A minibinder on the surface of the protease Prp

The binder in this study covers a patch of the ribosomal processing cysteine protease Prp from Ruminococcus, where one face of a helix runs beside several strands and their loops. Hydrophobic side chains line the middle of the patch, and polar and acidic ones lie around it. The binder is a chain of 63 residues folded into three helices. All structures and binding outcomes described here come from computation, not experiment.

Target sequence: MIVAEFFRKNGEITGFKVSGHAGYDESGRDIVCAGVSSAVMMTANLITEIFRFEAEVSAVDDTVTLKTDIPCNDVLQGIYKGLALQIEQILLEFNGTIKMKYSEV

Starting binder sequence: DNEEYAAKLRALARMEARNYARITGKDEKRVEEIYLRVLEEGRKKGKSLLVILMLMLLAARAN

Here is the predicted structure of the unmutated complex.
């Protein structure tokens, strides 16, 4: 099961953490894992390489974390909301494969 | 089956390397070498695709 957590502060998304063992099983090519992984990679490239927002990115154990420590802006919020929307749509189509939550920081 | 899946993962890694190189202006072949090495090492350690893709990004940013 994949766990996707979005961090919020003052009504704005400040980062996310995604963990889990989806789509690595050599006997299965889990479309859910592929979809989540692709969405996360696109999001990370948008934040760190295209817009070059200051971000802390880590990949430790089975967890990927990205956190931005910059003033709110509409572009960054749109990027985060786009990721949240994509993951939510995968969850709705493939029930029980993803747990999605928001955490206040 | 494993070989077919591994070939698909290498194709994915090359695609991501091309994207990164186009975004950053870095040499595509150099980024590809980094990404394929990260893929091979991550698979040996049993890392998930999600983690492996992020390790590719981190490795390319460090170089």
């Amino acid at each position: 099961m994949i766990v996707a957590e979005f961090f919020r502060k003052n009504g704005e998304i400040t980062g996310f953490k995604v963990s889990g063992h989806a789509g690595y099983d050599e006997s299965g090519r889990d479309i859910v894992c592929a979809g989540v992984s692709s969405a996360v990679m696109m999001t990370a490239n948008l934040i760190t390489e295209i817009f070059r927002f200051e971000a802390e990115v880590s990949a430790v154990d089975d967890t990927v974390t990205l956190k931005t420590d910059i003033p709110c802006n509409d572009v960054l919020q749109g990027i985060y909301k786009g990721l949240a929307l994509q993951i939510e749509q995968i969850l709705l189509e493939f029930n029980g494969t993803i747990k999605m939550k928001y955490s206040e920081v | 089956d494993n070989e077919e899946y591994a070939a698909k993962l290498r194709a994915l890694a090359r695609m991501e390397a091309r994207n990164y190189a186009r975004i950053t202006g870095k040499d595509e072949k150099r980024v590809e070498e980094i990404y394929l090495r990260v893929l091979e090492e991550g698979r040996k350690k049993g890392k998930s695709l999600l983690v492996i893709l992020m390790l590719m990004l981190l490795a390319a940013r460090a170089n």

At the start, the binder's third helix supplies most of the interface. Its L49, L50 and L53 gather around target S37, with L50 also reaching V18, V40 and V64. Binder M54 lies between the target's helix and strands, while L57 and R61 approach target E49, R61 through a salt bridge. From the binder's first helix, E16 meets target M41, and Y20 and I23 rest against E49. Each step mutates the best design so far and is compared with it.

The first step combines G42I and L50M, and the predicted binding outcome is a loss. Binder L50 sits against target V18, S37, V40 and V64, whereas G42, in the second helix, has no lasting contact with the target. The variant cannot be placed reliably, so its new contacts are unknown. A flexible methionine may fit less well, or isoleucine may crowd the binder's own fold. Both mutations are dropped.

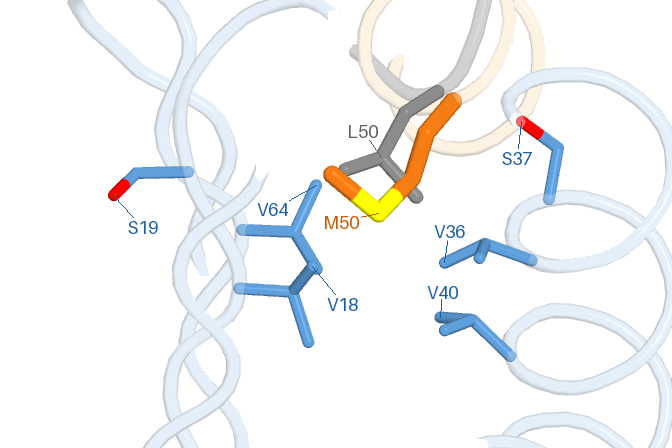
Binder mutation L50M near target V18, S37, V40 and V64, with the old side chain in gray, the new one in orange and target residues in blue. Only one of the repeated predictions is pictured each time, with dashes for its possible hydrogen bonds; some don't hold up in repeat predictions, and the text doesn't count them.

The next step is V51L, which is predicted to destabilize binding. Near the start of the third helix, valine touches target D62. Leucine meets A59 instead, and binder R61 loses its contact with target T48. A longer side chain here may shift how the whole helix lies, and valine is retained.

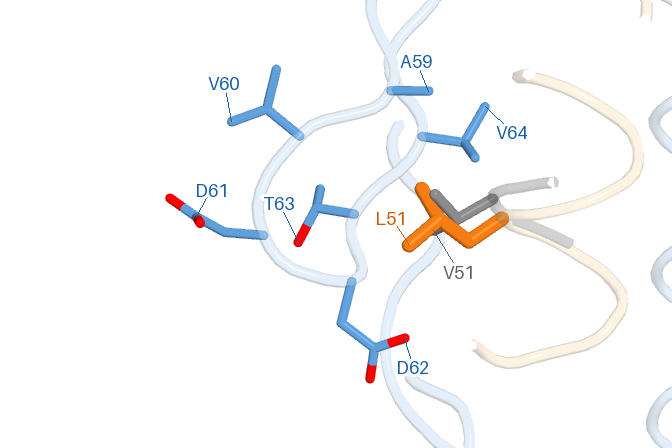
Binder mutation V51L beside target A59, D62, T63 and V64.

With L50P and L55Q together, modelled binding is equivalent to that of the best design so far. Proline keeps only target S37 among the leucine's partners, while glutamine replaces a nonpolar contact with target A59 by a hydrogen bond to its backbone. Binder V51 gains target A59 and T63, and binder L57 gains M41, so losses and gains may cancel. Proline is probably tolerated because the first turn of a helix does not need its backbone NH. The pair is not adopted.

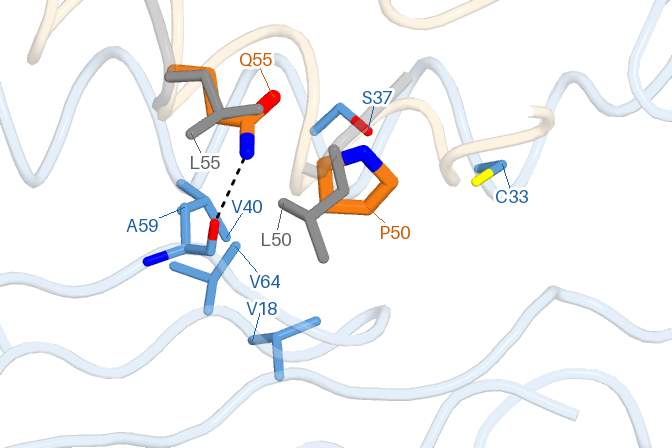
Binder mutations L50P and L55Q, with target V18, S37, V40, A59 and V64.

Carrying E16H and R61Y, the binder forms a predicted interaction far weaker than that of the best design so far. Binder E16 lies against target M41, and R61 touches T48 and pairs with the carboxylate of E49. No dependable arrangement emerges for the variant. Tyrosine cannot form that salt bridge, a plausible cause, although histidine may contribute. Neither is kept.

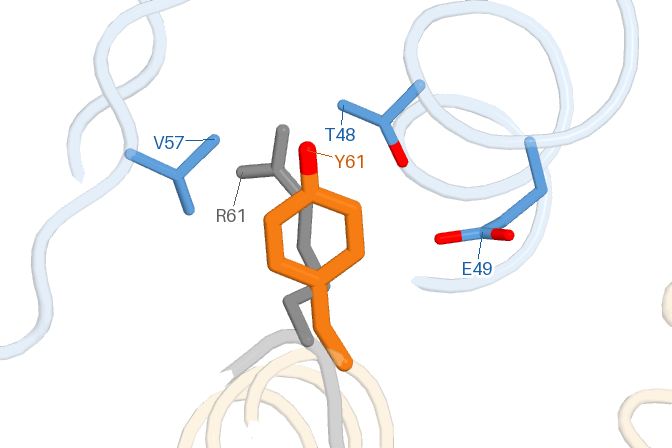
Binder mutation R61Y near target T48, E49 and V57.

The variant with G42S and R61Y loses much of its predicted affinity. Again the bound position is uncertain, and the variant is discarded. Since G42 makes no persistent target contact, and R61Y now accompanies a large loss with two different partners, suspicion falls on removing the positive charge beside target E49. R61Y is not tested alone, however, so this remains an inference.

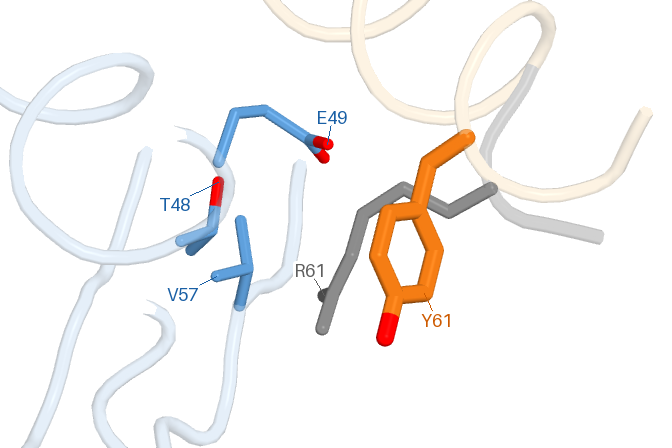
Target T48, E49 and V57 around binder mutation R61Y.

For E16Q with I23T, the computed outcome is a loss. Both positions belong to the first helix, with E16 against target M41 and I23 against target E49 and I50. The model offers no trustworthy placement of the variant. Threonine gives the target's isoleucine less hydrocarbon to meet and glutamine removes a charge, but their effects cannot be separated. The starting design remains the best design so far.

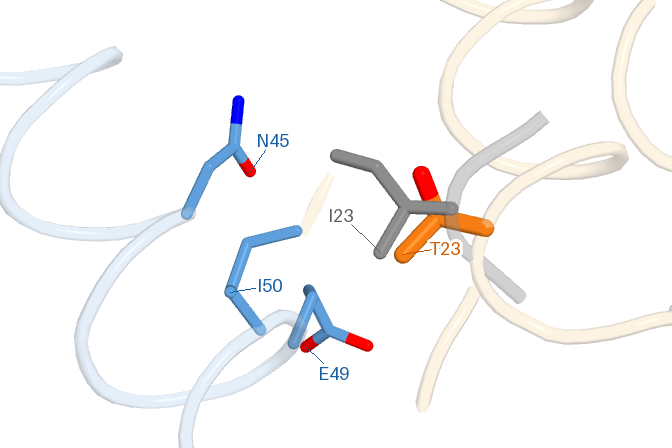
Binder mutation I23T beside target N45, E49 and I50.

The next step introduces L50I and L57K, and the predicted verdict is stabilizing for binding. Isoleucine keeps target S37 and V64 but gives up V18 and V40. At binder position 57, a leucine that only leaned against E49 becomes a lysine that lies along target M41 and A44, hydrogen bonds to N45 and T48, and forms a salt bridge with E49. Lysine suits such a boundary because its hydrocarbon stem can cover nonpolar surface while its charged tip reaches polar groups.

Elsewhere, binder T24 gains target E49, V51 gains T63, and S48 hydrogen bonds to D62. Binder M54 leaves target A44, and R61 no longer lies snugly against T48 and E49. The lysine's network is an attractive explanation, though neither mutation is isolated. Both are carried forward.

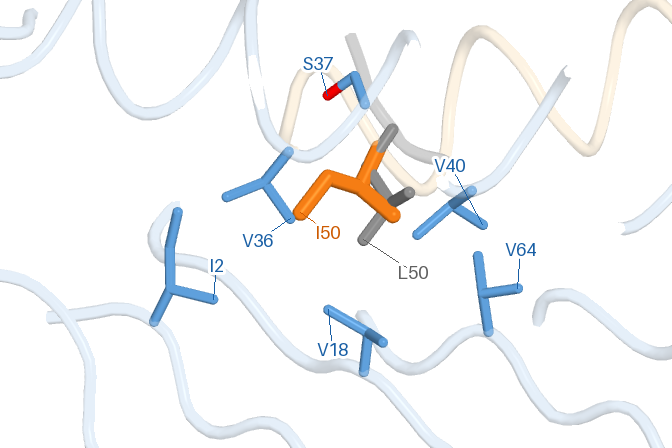
Binder mutation L50I among target V18, V36, S37, V40 and V64.

Set against this new reference, I23V with L53P is computed to bind about equally well. Valine retains target E49 and I50 but not N45, which the isoleucine had come to touch. Proline retains M41 but loses S37. Nearby, binder L49 exchanges its side-chain contact with target S37 for a backbone hydrogen bond, and binder I50 gains C33, while the T24 contact and the S48 hydrogen bond disappear. These adjustments seem to balance, and the pair is left behind.

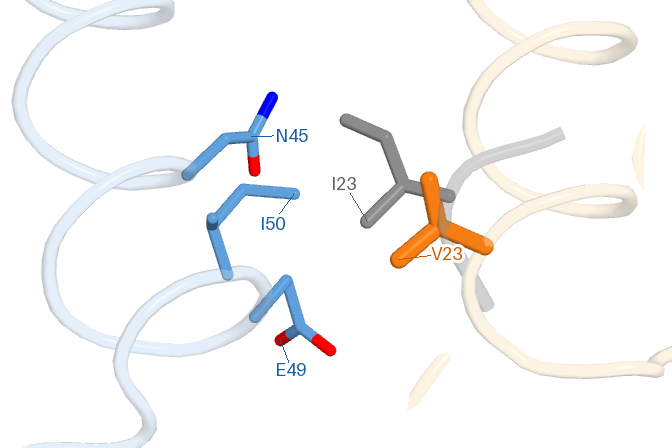
Binder mutation I23V with target N45, E49 and I50.

Carrying Y5S and L55V, the binder forms a predicted interaction that matches that of the best design so far. Binder Y5, early in the first helix, now rests on target D30, whereas serine only grazes D25. Valine at position 55 likewise keeps just a faint contact with target A59. Shrinking both side chains has little effect, suggesting that these contacts are peripheral. Neither mutation is adopted.

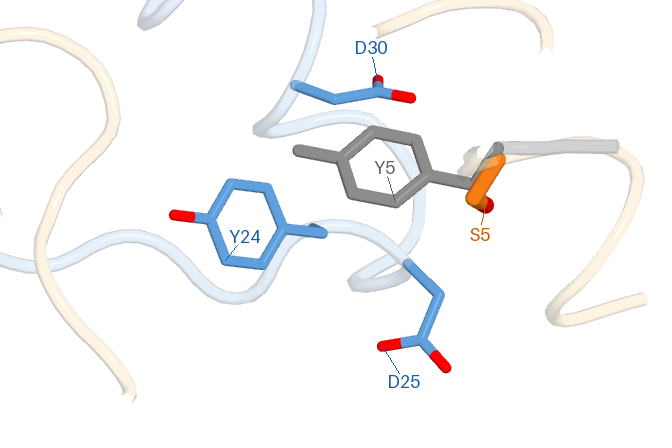
Binder mutation Y5S near target Y24, D25 and D30.

The variant with Y5W and Y20K loses predicted affinity. Tryptophan only brushes target D30, and lysine replaces the ring of binder Y20 against target E49 with a salt bridge. Binder I50 gains a backbone hydrogen bond to target S37, but I23 loses target N45 and I50, and T24 loses E49. The added charge pair apparently fails to make up for a looser first helix, perhaps because binder K57 already engages that glutamate. Both tyrosines stay.

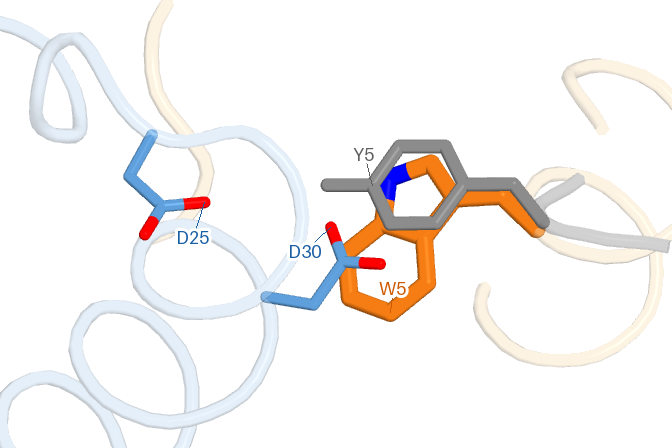
Binder mutation Y5W near target D25 and D30.

For L9A, the predicted binding outcome is a wash. Neither leucine nor alanine at this first-helix position holds a steady contact with the target, which fits the lack of effect. Leucine is retained.

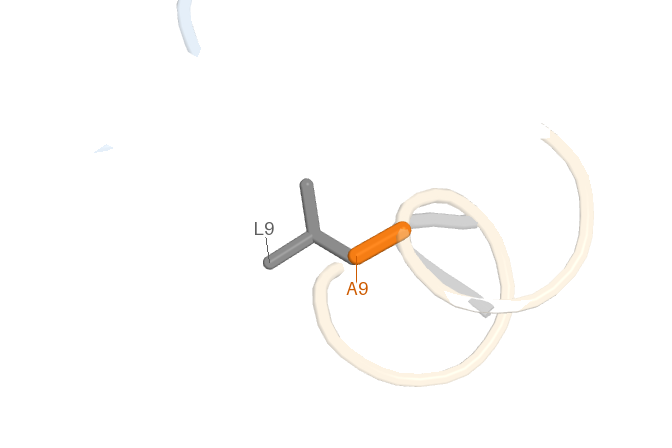
Binder mutation L9A, with no target residue close enough to be drawn.

The following step pairs I50P with M54I and is predicted to stabilize binding. Proline keeps target S37 and lets go of V64. At binder position 54, methionine touches target M41, V57, A59 and V64, and isoleucine trades V57 for V40. Binder Y35, in the second helix, gains target M41, and K57 settles more closely against T48, while I23 loses N45. A compact, branched side chain may fit between the target's helix and strands better than methionine, and proline may steady the start of the binder's helix. The credit belongs to the pair, and both are carried forward.

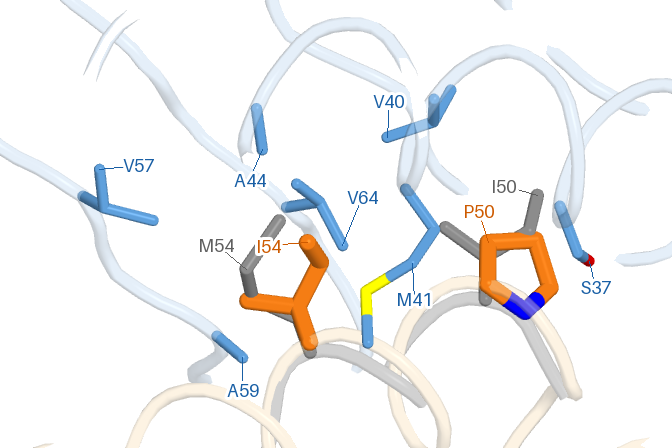
Binder mutations M54I and I50P, with target S37, V40, M41, A44, A59 and V64.

With L53F alone, modelled binding is better than that of the best design so far. Phenylalanine meets the same target residues as leucine, S37 and M41, while binder P50 loses S37 and I54 loses M41. The list of partners does not explain the gain. A broad aromatic ring may simply cover this part of the helix more fully, and such rings often sit favorably against methionine. F53 is kept.

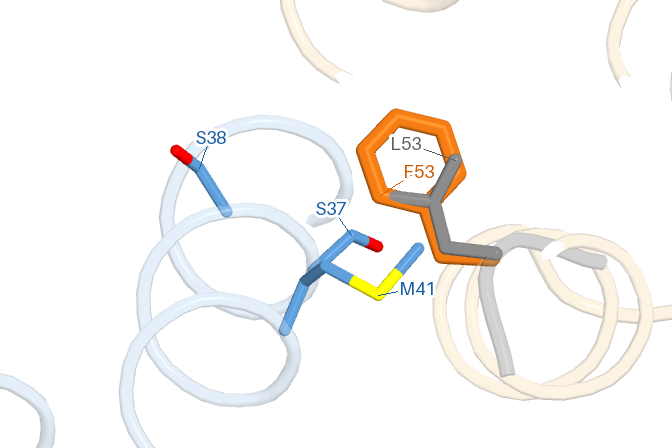
Binder mutation L53F beside target S37, S38 and M41.

Carrying E16N, the binder forms a weaker predicted interaction than the best design so far. Asparagine still touches target M41, and binder P50 regains S37, so the contacts give no clear reason. Glutamate's length, charge or greater preference for helices might matter, which would be consistent with the losses in the variants containing histidine or glutamine here. E16 stays.

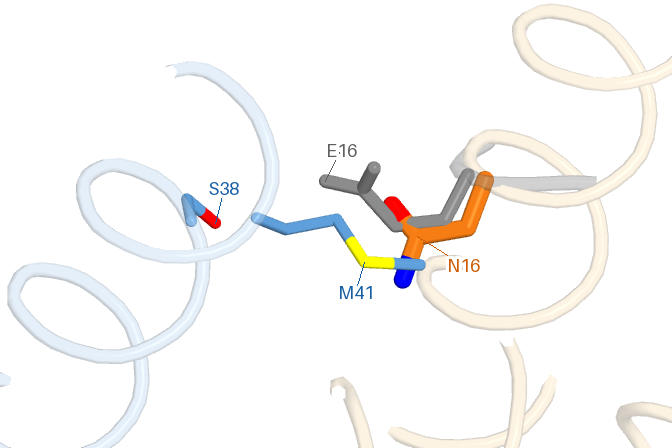
Binder mutation E16N near target S38 and M41.

The S48Y variant suffers a large loss of predicted affinity. Binder S48 lies in the loop just before the third helix, touching target H21 and hydrogen bonding to D62 through both backbone and side chain. With tyrosine, the model cannot settle on a bound arrangement. The bulky ring probably cannot fit where serine's small hydroxyl does, and the mutation is rejected.

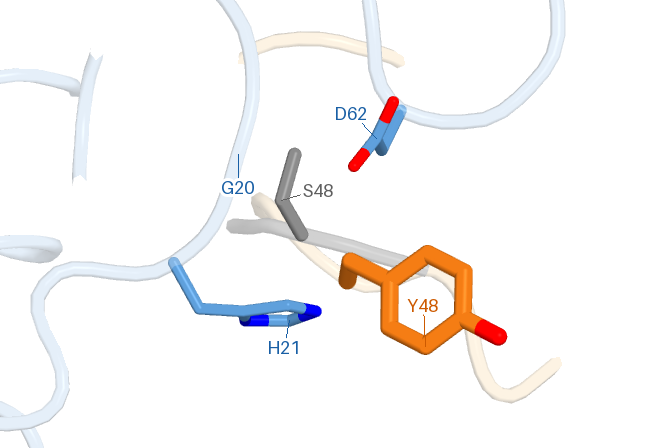
Binder mutation S48Y beside target G20, H21 and D62.

For Y20F with I54K, the computed outcome is a large loss. Binder Y20 rests against target E49, and I54 sits among V40, A59 and V64. The variant has no reliable placement. Burying a charge among those nonpolar residues is the likelier cause, although removing the tyrosine hydroxyl may also count. Neither mutation is kept.

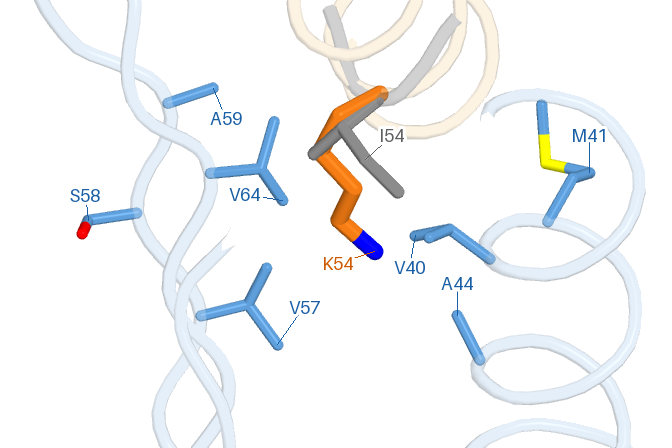
Binder mutation I54K among target V40, M41, A44, A59 and V64.

The best design overall differs from the start by L50P, L53F, M54I and L57K, all in the third helix. It is predicted to bind far better than the starting design, and its interface is modelled with confidence.

Final binder sequence: DNEEYAAKLRALARMEARNYARITGKDEKRVEEIYLRVLEEGRKKGKSLPVIFILMKLAARAN

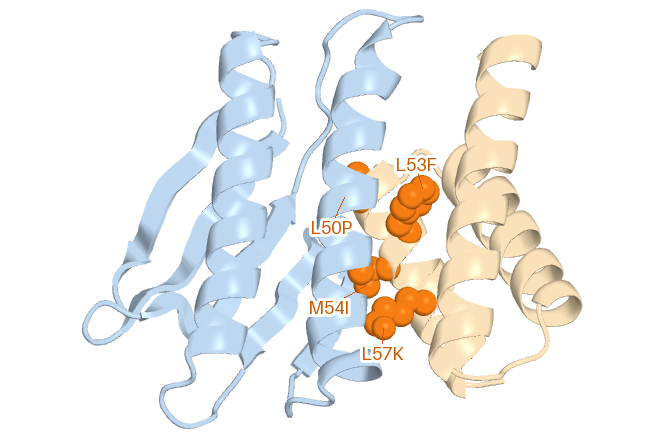
The final complex, with the target in pale blue, the binder in pale orange and the side chains that differ from the start as orange spheres.

The predictions favor a helix laid between the target's helix and strands, with chemistry that changes along its length. At its start, they favor a small serine at binder position 48 for target D62, accept proline at 50, and prefer valine to leucine at 51. In the middle, they favor an aromatic F53 over target S37 and M41 and a branched, nonpolar I54 against V40, A59 and V64, with L49 and L58 covering either side. Where the surface turns polar, they favor K57 reaching target N45, T48 and E49, although the support for P50, I54 and K57 comes from paired mutations.

On the binder's first helix, the predictions favor keeping E16 by target M41, Y20 against E49 and a nonpolar residue at 23 against I50, while positions 5 and 9, like 55 on the third helix, appear to tolerate smaller side chains. They argue against bulk at 48 and, less directly, against a buried charge at 54 or tyrosine in place of R61, even though that arginine has no steady target contact in the final model.